# Designing an antibody against a helix-turn-helix regulator

The target, a helix-turn-helix transcriptional regulator from Bacteroidota: MKSNLKYNRIKIVLLEQERSSKWLSERINKDKSTVSRWCTNDMQPSVETLFQIAEALNVSPKDLLNDLFVQENS

The starting antibody Fv: VH: QVQLQQSGPEDVKPGASVKISCKASGYSESDSIDGINWVKQSPGKGLEWLAHIVISGKTTYNPSLKSRATLTVDKSSSTVYLELRSLTSEDSSVYYCARFDIDSDEGKLRYWGQGTTVTVSS VL: DIVMTQTPSSLPVSLGDQASISCRSSQSLQFSSTNNYLEWYLQKPGQSPKLLIYKASNRFSGVPDRFSGSGSGTDFTLKISRVEAEDLGIYYCFQDYQRPYTFGAGTKLELK

This is the structural model for those sequences.
């Protein structure tokens, strides 16, 4: 099974806030290469790390996950 | 080279609308239109940040636009559009698109388009 | 909105002079002990603005070392140690701390 599924929205939320992957890596004390792989969805953070990312970005952890179900109205 | 190519100049009448495009060109993923800021430059008034759009379609507008603007994105062509409605002579300006680099902290407006001149004349 | 007050509005110089441009923000642009979200741009005639300085004091790649940025919090300065002809144009400070992002009114660096 080949997958490049986009489970996380970390890159999208960074773009919305105009924060760089370098900024996030420094904020949560992770390697820049690790954050880059999260942004491309080549790697996923642990659930605990996802909550740390959410706190750093001041968003709900739910905002960092793709919703695989289409909502019919906003 | 990263290039942001904007549509050509517009000469329009008061009350009309205009739609300006901004397209990323290049051969790397860093050249894609992931997020674009728009900046207005009017004679004698300097630079004013107008709006931001992300590839997801999420937008943020400067309240100074008074709901007269709509940003949209065409993901397939890597093109962002700024529509300005109900134009007046105060909208006669050069409009720039600009992009930051998500991979670095080197400025929010790192890459600039060439500008699109809009002239509103009676 | 964060108001950016830039002085002077016009700065006549002779080539080789030192130039100094001030920018004050209506609230702190300091995000962390070392990060101030203040940028400096130069717009030469007929061109798009170009980034000179980011995070108050870091020169962008290719910017000559005669440019230096300093300051923190609400008070920021751009200095040019020896003005050259290619440095003439309009300088803008810009805050990217919070939206709406805002520019200073600009400083025109011009020959006496």
């Amino acid at each position: 099974m080949k997958s490049n599924l986009k489970y996380n929205r970390i890159k999208i939320v960074l773009l919305e806030q105009e924060r760089s992957s370098k900024w996030l890596s420094e904020r949560i004390n992770k390697d820049k290469s690790t954050v880059s792989r999260w942004c491309t969805n080549d790697m996923q953070p642990s659930v605990e790390t996802l909550f740390q990312i959410a706190e750093a970005l001041n968003v709900s952890p739910k905002d960092l996950l793709n919703d695989l179900f289409v909502q019919e109205n906003s | 080279q990263v290039q942001l190519q904007q549509s050509g100049p517009e000469d329009v009448k008061p009350g009309a609308s205009v739609k300006i495009s901004c397209k990323a060109s290049g051969y790397s993923e860093s050249d894609s239109i992931d997020g674009i800021n728009w900046v207005k430059q009017s004679p004698g008034k300097g630079l004013e940040w107008l709006a931001h759009i992300v590839i997801s379609g999420k937008t943020t507008y400067n309240p100074s636009l008074k709901s007269r603007a709509t940003l949209t994105v065409d993901k397939s062509s890597s093109t962002v559009y700024l529509e300005l409605r109900s134009l007046t002579s105060e909208d006669s300006s050069v409009y720039y698109c600009a992009r930051f680099d998500i991979d670095s902290d080197e400025g929010k407006l790192r890459y600039w388009g060439q500008g699109t001149t809009v002239t509103v004349s009676s | 909105d964060i108001v950016m007050t830039q002085t002077p509005s016009s700065l006549p110089v002779s080539l080789g002079d030192q130039a100094s441009i001030s920018c004050r923000s209506s609230q702190s642009l300091q995000f962390s002990s070392t990060n101030n979200y203040l940028e400096w741009y130069l717009q030469k005639p007929g061109q798009s603005p170009k980034l000179l300085i980011y995070k108050a004091s870091n020169r962008f790649s290719g910017v000559p070392d005669r440019f230096s940025g300093s300051g923190s919090g609400t008070d920021f300065t751009l200095k040019i140690s020896r003005v050259e002809a290619e440095d003439l144009g309009i300088y803008y400070c810009f805050q990217d701390y919070q939206r709406p992002y805002t520019f200073g009114a600009g400083t025109k660096l011009e020959l006496k």

The site centres on the target's E18–S20 loop, between one helix carrying L15 and E16 and another carrying K22, W23 and E26. HC and LC mark the antibody's heavy and light chains, each numbered sequentially.

All structures and binding outcomes here are computed, and none is measured experimentally. Each trial is compared with the current lead, initially the starting design, which stays unless a variant beats it. Mutations come in pairs, so neither can take sole credit or blame.

## HC CDR3 and nearby loops

Trial 1. What happens with HC F to L at position 100 and LC Y to Q at position 101?

Result: Predicted binding is greatly reduced. HC F100 lies against target L15 and E18–S20, while LC Y101, in CDR3, hydrogen-bonds to target E18. The variant has no reliable placement, but losing two rings probably leaves the loop poorly supported.

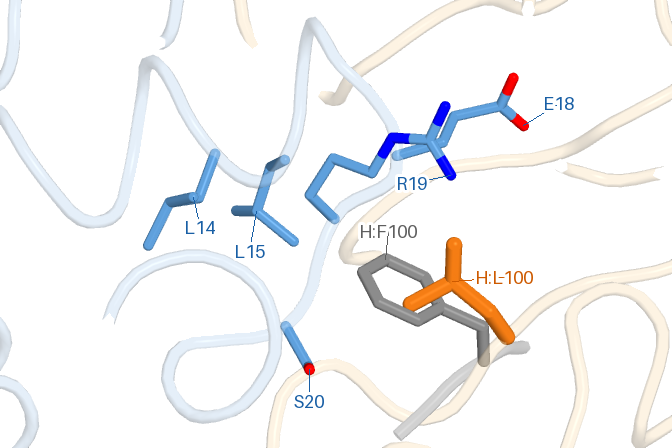
HC F to L at position 100 near target L15 and E18–S20, with the old side chain gray, the new one orange and target residues blue. Only one of the repeated predictions is pictured each time, with dashes for its possible hydrogen bonds; the text goes by what most predictions agree on, which may be fewer bonds.

Trial 2. What about HC D to L at position 103 and LC F to W at position 31?

Result: Computed binding goes down. HC D103 makes a backbone hydrogen bond with target K32, and LC F31, in CDR1, rests on target W23. The bulkier tryptophan may fit badly, though the variant's position is too uncertain to tell.

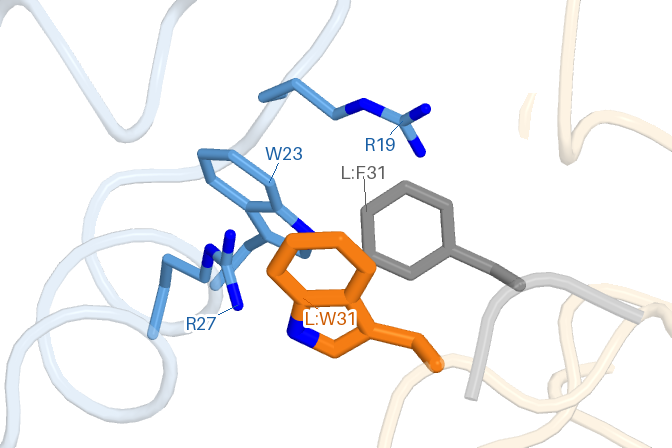
LC F to W at position 31, with target R19, W23 and R27.

Trial 3. How do HC S to G at position 104 and D to S at position 105 fare?

Result: The variant is far inferior by the score. HC S104 only grazes target S20, whereas HC D105 hydrogen-bonds to it, despite the like charge of target E26 nearby. No clear pose emerges; the acid may be useful, or glycine may loosen the loop.

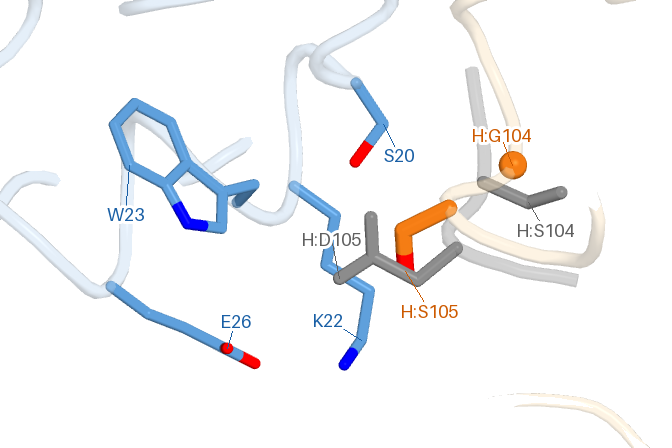
Both HC mutations laid onto the earlier pose, with target S20, K22, W23 and E26.

Trial 4. What follows from HC D to E at position 34 and LC F to I at position 31?

Result: Predicted binding is essentially unchanged. The longer acid in HC CDR1 keeps the salt bridge to target K11 and the packing on L15. LC I31 leaves target W23 and merely brushes R19, and HC I102 loses a hydrogen bond to target S21, at little apparent cost.

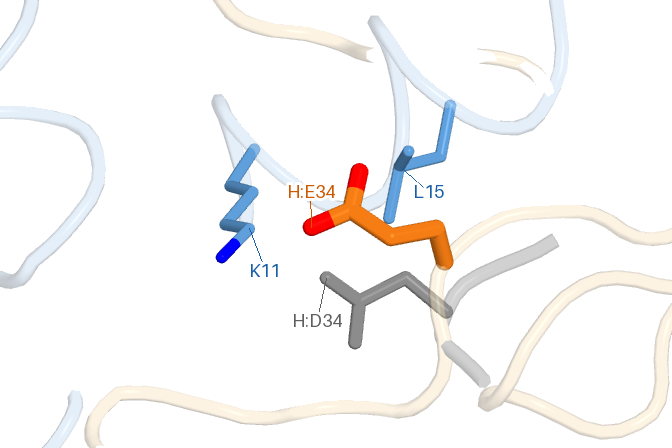
HC D to E at position 34, with target K11 and L15.

Trial 5. What do HC I to L at position 102 and K to R at position 108 do?

Result: They are predicted to weaken binding. HC I102 packs against target K11, L14 and L15, and HC K108 hydrogen-bonds to the target E18 backbone. Both mutations preserve chemical character, which suggests shape matters, although the variant cannot be placed with confidence.

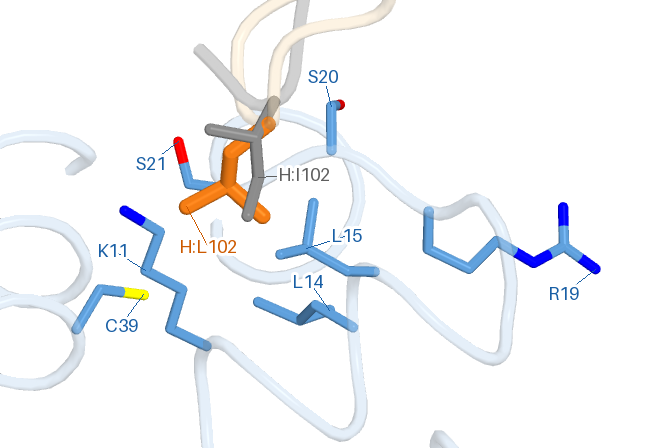
HC I to L at position 102, with target K11, L14, L15 and S21.

Trial 6. And HC I to T at position 102 with D to K at position 105?

Result: Computed binding goes down sharply. Threonine offers less nonpolar surface to target L14 and L15, and lysine reverses the charge beside target S20, near K22. Either could hurt, but there is no trustworthy pose to inspect.

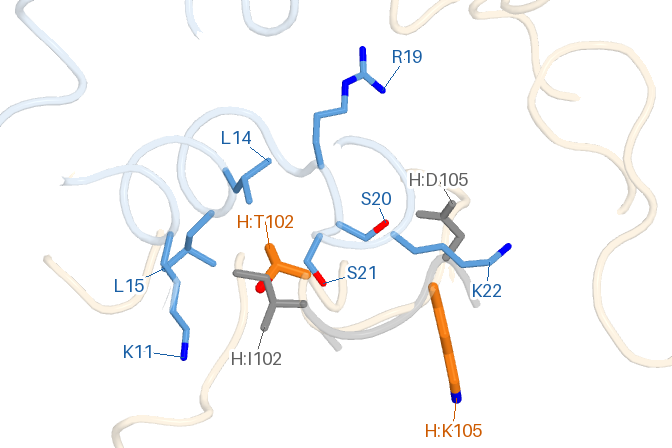
Both HC mutations, with target L14, L15, S20 and K22.

## HC CDR2 and LC CDR1

Trial 7. What comes of HC V to L at position 54 and LC Y to S at position 37?

Result: Predicted binding is much reduced. HC V54 fits against target L15 and E16, while LC Y37 lightly touches target R19 and W23. Leucine might crowd the helix, but the modelled complex is too uncertain to say.

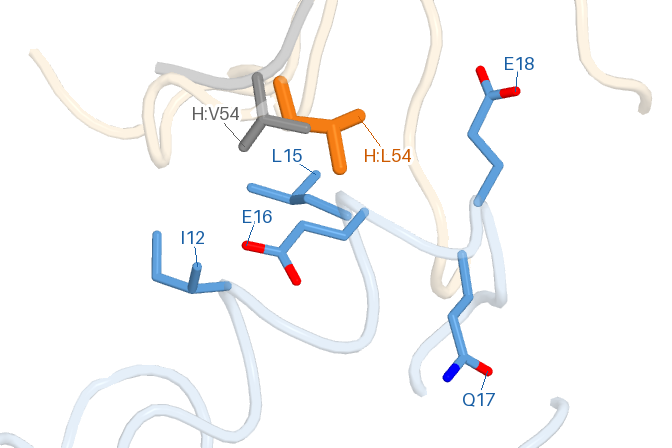
HC V to L at position 54 laid onto the earlier pose, with target L15 and E16.

Trial 8. What comes of HC H to N at position 52 and LC Y to D at position 37?

Result: Predicted binding is improved, and both mutations enter the current lead. HC N52 adds a hydrogen bond to target E18, where histidine only packed. LC D37 turns a glancing contact with target R19 into a salt bridge. Both charged loop residues thus gain complementary partners, a likely reason for the gain.

Elsewhere, HC D105 pairs with target K22, and LC S32 and N35 reach target E26. The salt bridge to target K11 and hydrogen bonds to S21 disappear.

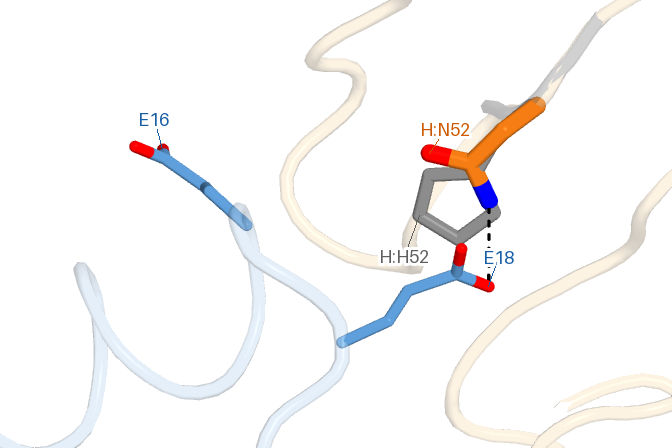
HC H to N at position 52, the old binder laid onto the new pose, with target E16 and E18.

## Around target L15 and R19

Trial 9. How does HC I to W at position 102 fare with LC D to Y at position 96?

Result: The pair is inferior by the score. Beyond target L14 and L15, tryptophan also reaches K11, S21 and C39. LC Y96, in CDR3, skims target R19 as the aspartate did, and LC S32 leaves target E26. Broader contact need not mean better fit, and removing an acid near R19 may also cost something.

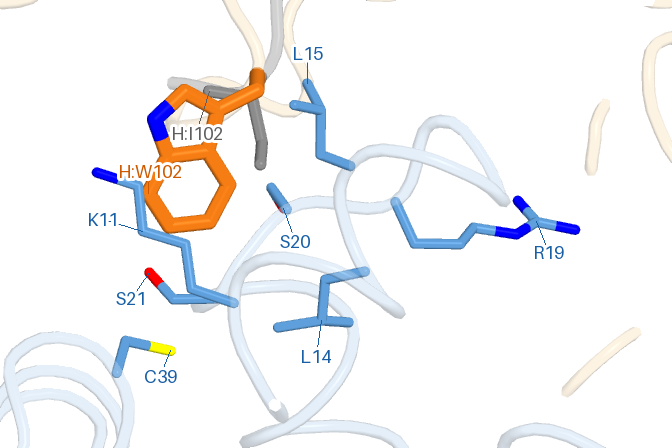
HC I to W at position 102, with target K11, L14, L15, S21 and C39.

Trial 10. What happens with LC D to L at position 37 and Y to E at position 97?

Result: Computed binding goes down. Leucine cannot keep the salt bridge to target R19, the likeliest cause. LC E97 retains tyrosine's backbone hydrogen bond with R19 but supplies no replacement bridge.

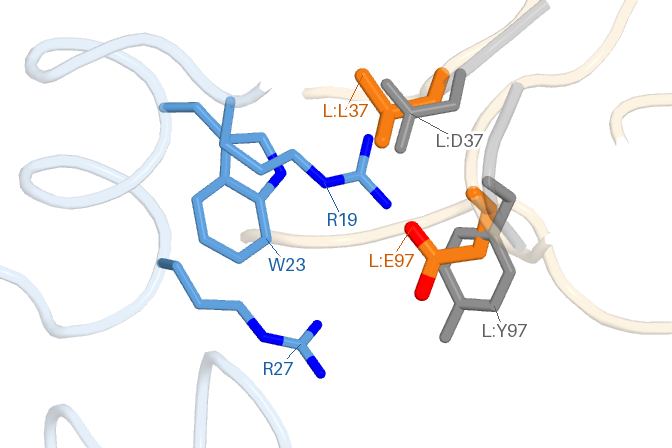
Both LC mutations, with target R19, W23 and R27.

Trial 11. What about HC D to S at position 34 and F to Y at position 100?

Result: Predicted binding is about the same. HC position 34 hardly meets target L15 with either residue. HC Y100 keeps a ring against target E18 and adds a hydrogen bond to the S20 backbone, perhaps offset by LC S32 and N35 losing target E26.

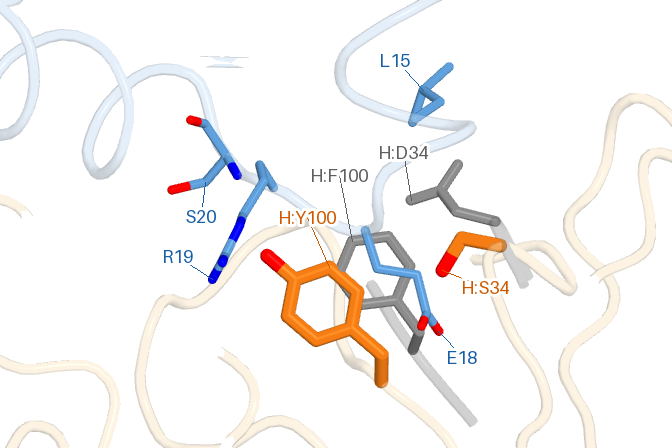
Both HC mutations, with target L15 and E18–S20.

Trial 12. What do HC K to E at position 58 and I to N at position 102 do?

Result: Predicted binding is reduced. HC E58, in CDR2, still packs on target E16 but sets acid against acid. Polar HC N102 gives up target L14 and L15 and just brushes S20. Repulsion and lost hydrophobic packing could both contribute.

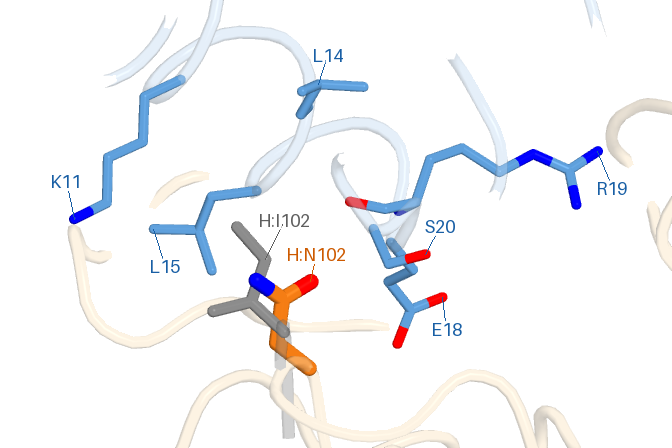
HC I to N at position 102, with target L14, L15 and S20.

## The flanking helices

Trial 13. What follows from HC D to E at position 103 and LC F to Y at position 31?

Result: They are predicted to strengthen binding, and both join the current lead. Neither acid at HC 103 holds a lasting target contact. LC Y31 keeps the ring on target W23 and adds packing and a backbone hydrogen bond with R27. It also hydrogen-bonds to target E26, which LC N35 releases. Tyrosine, a ring with a polar tip, is the more plausible contributor.

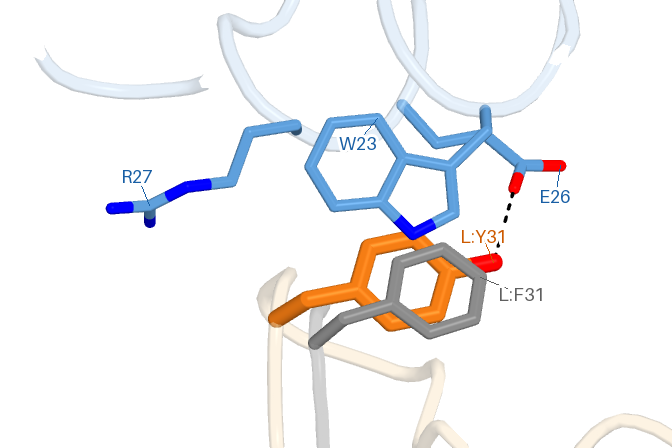
LC F to Y at position 31, with target W23, E26 and R27.

Trial 14. And HC V to I at position 54 with LC D to E at position 37?

Result: Computed binding goes down. HC I54 still packs on target L15 and E16. LC E37 keeps the target R19 bridge but drops the hydrogen bond aspartate now makes to W23. HC D34 regains target K11, yet HC N52 and K108 lose contacts with target E18. The larger side chains may nudge the central loop out of place.

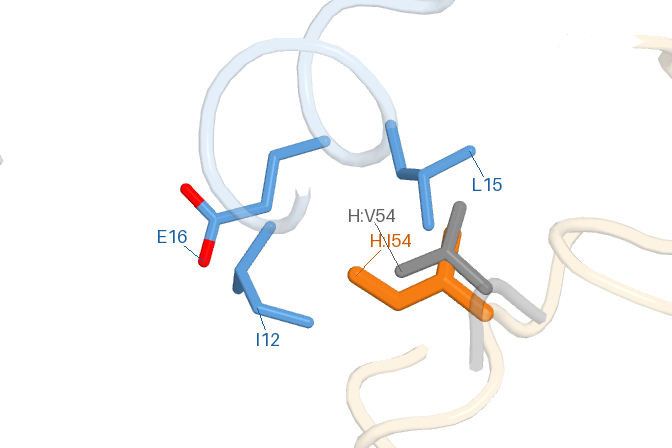
HC V to I at position 54, the old binder laid onto the new pose, with target I12, L15 and E16.

Trial 15. How do HC S to E at position 32 and K to Y at position 58 fare?

Result: The variant is superior by the score and becomes the current lead. HC position 32, in CDR1, makes no steady target contact before or after. HC Y58 packs on target E16 as lysine did, while HC V54 leaves E16 and HC I55 leaves target L15. The contacts do not explain the gain.

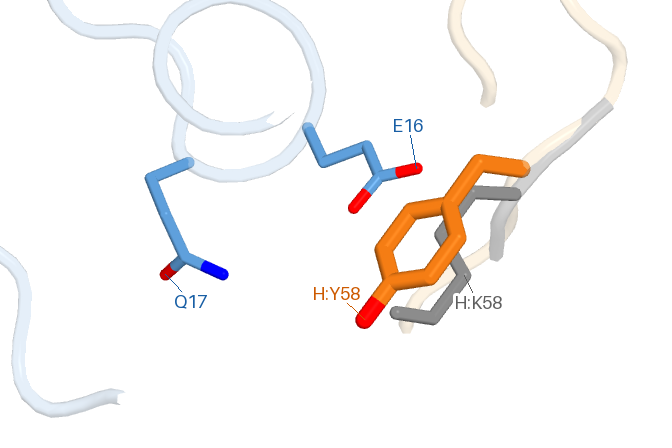
HC K to Y at position 58, with target E16 and Q17.

Trial 16. What happens with HC Y to N at position 58 and LC R to T at position 99?

Result: Predicted binding is reduced. HC N58 stays against target E16. In CDR3, LC R99 hydrogen-bonds to the target E16 backbone, packs on Q17 and forms a salt bridge with E18; short, neutral threonine does none of this. LC Y101 also loses its bond to target E18, so a disrupted network there is the probable cause.

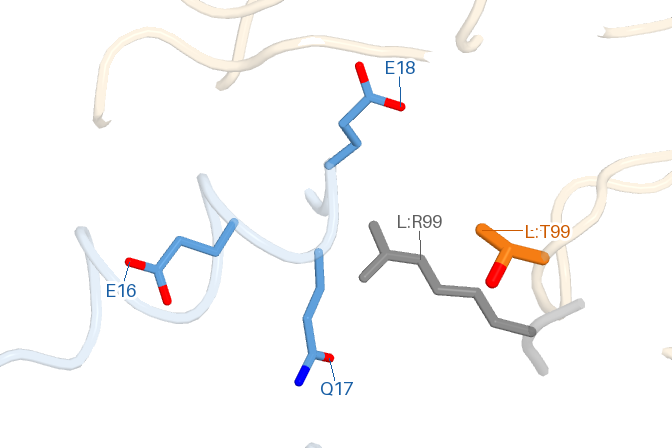
LC R to T at position 99, with target E16, Q17 and E18.

## The whole interface

The best design comes from trial 15, with a confidently modelled interface and predicted binding far above the start. It carries HC E32, N52, Y58 and E103, and LC Y31 and D37.

Its sequence: VH: QVQLQQSGPEDVKPGASVKISCKASGYSESDEIDGINWVKQSPGKGLEWLANIVISGYTTYNPSLKSRATLTVDKSSSTVYLELRSLTSEDSSVYYCARFDIESDEGKLRYWGQGTTVTVSS VL: DIVMTQTPSSLPVSLGDQASISCRSSQSLQYSSTNNDLEWYLQKPGQSPKLLIYKASNRFSGVPDRFSGSGSGTDFTLKISRVEAEDLGIYYCFQDYQRPYTFGAGTKLELK

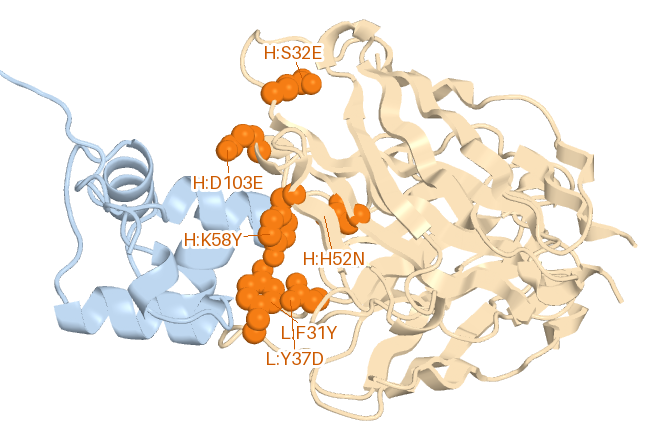
The final complex, with the target pale blue, the binder pale orange and mutated side chains as orange spheres.

The predictions favor surrounding target E18 with hydrogen-bond donors (HC N37, HC N52 and LC Y101), positive side chains (LC R99 and HC K108) and a ring at HC 100. For target R19, they favor a short acid at LC 37, backed by backbone bonds with LC 96 and 97.

On one flank, they favor compact, branched HC V54 and I102 against target L15, with HC Y58 against E16. On the other, they favor LC Y31 across target W23, E26 and R27, and acidic HC D105 beside target S20 and K22.

With the caution that every mutation has a partner, the predictions argue against enlarging HC 54, replacing HC I102, removing the charges at HC 105, LC 37 or LC 99, and placing an acid opposite target E16.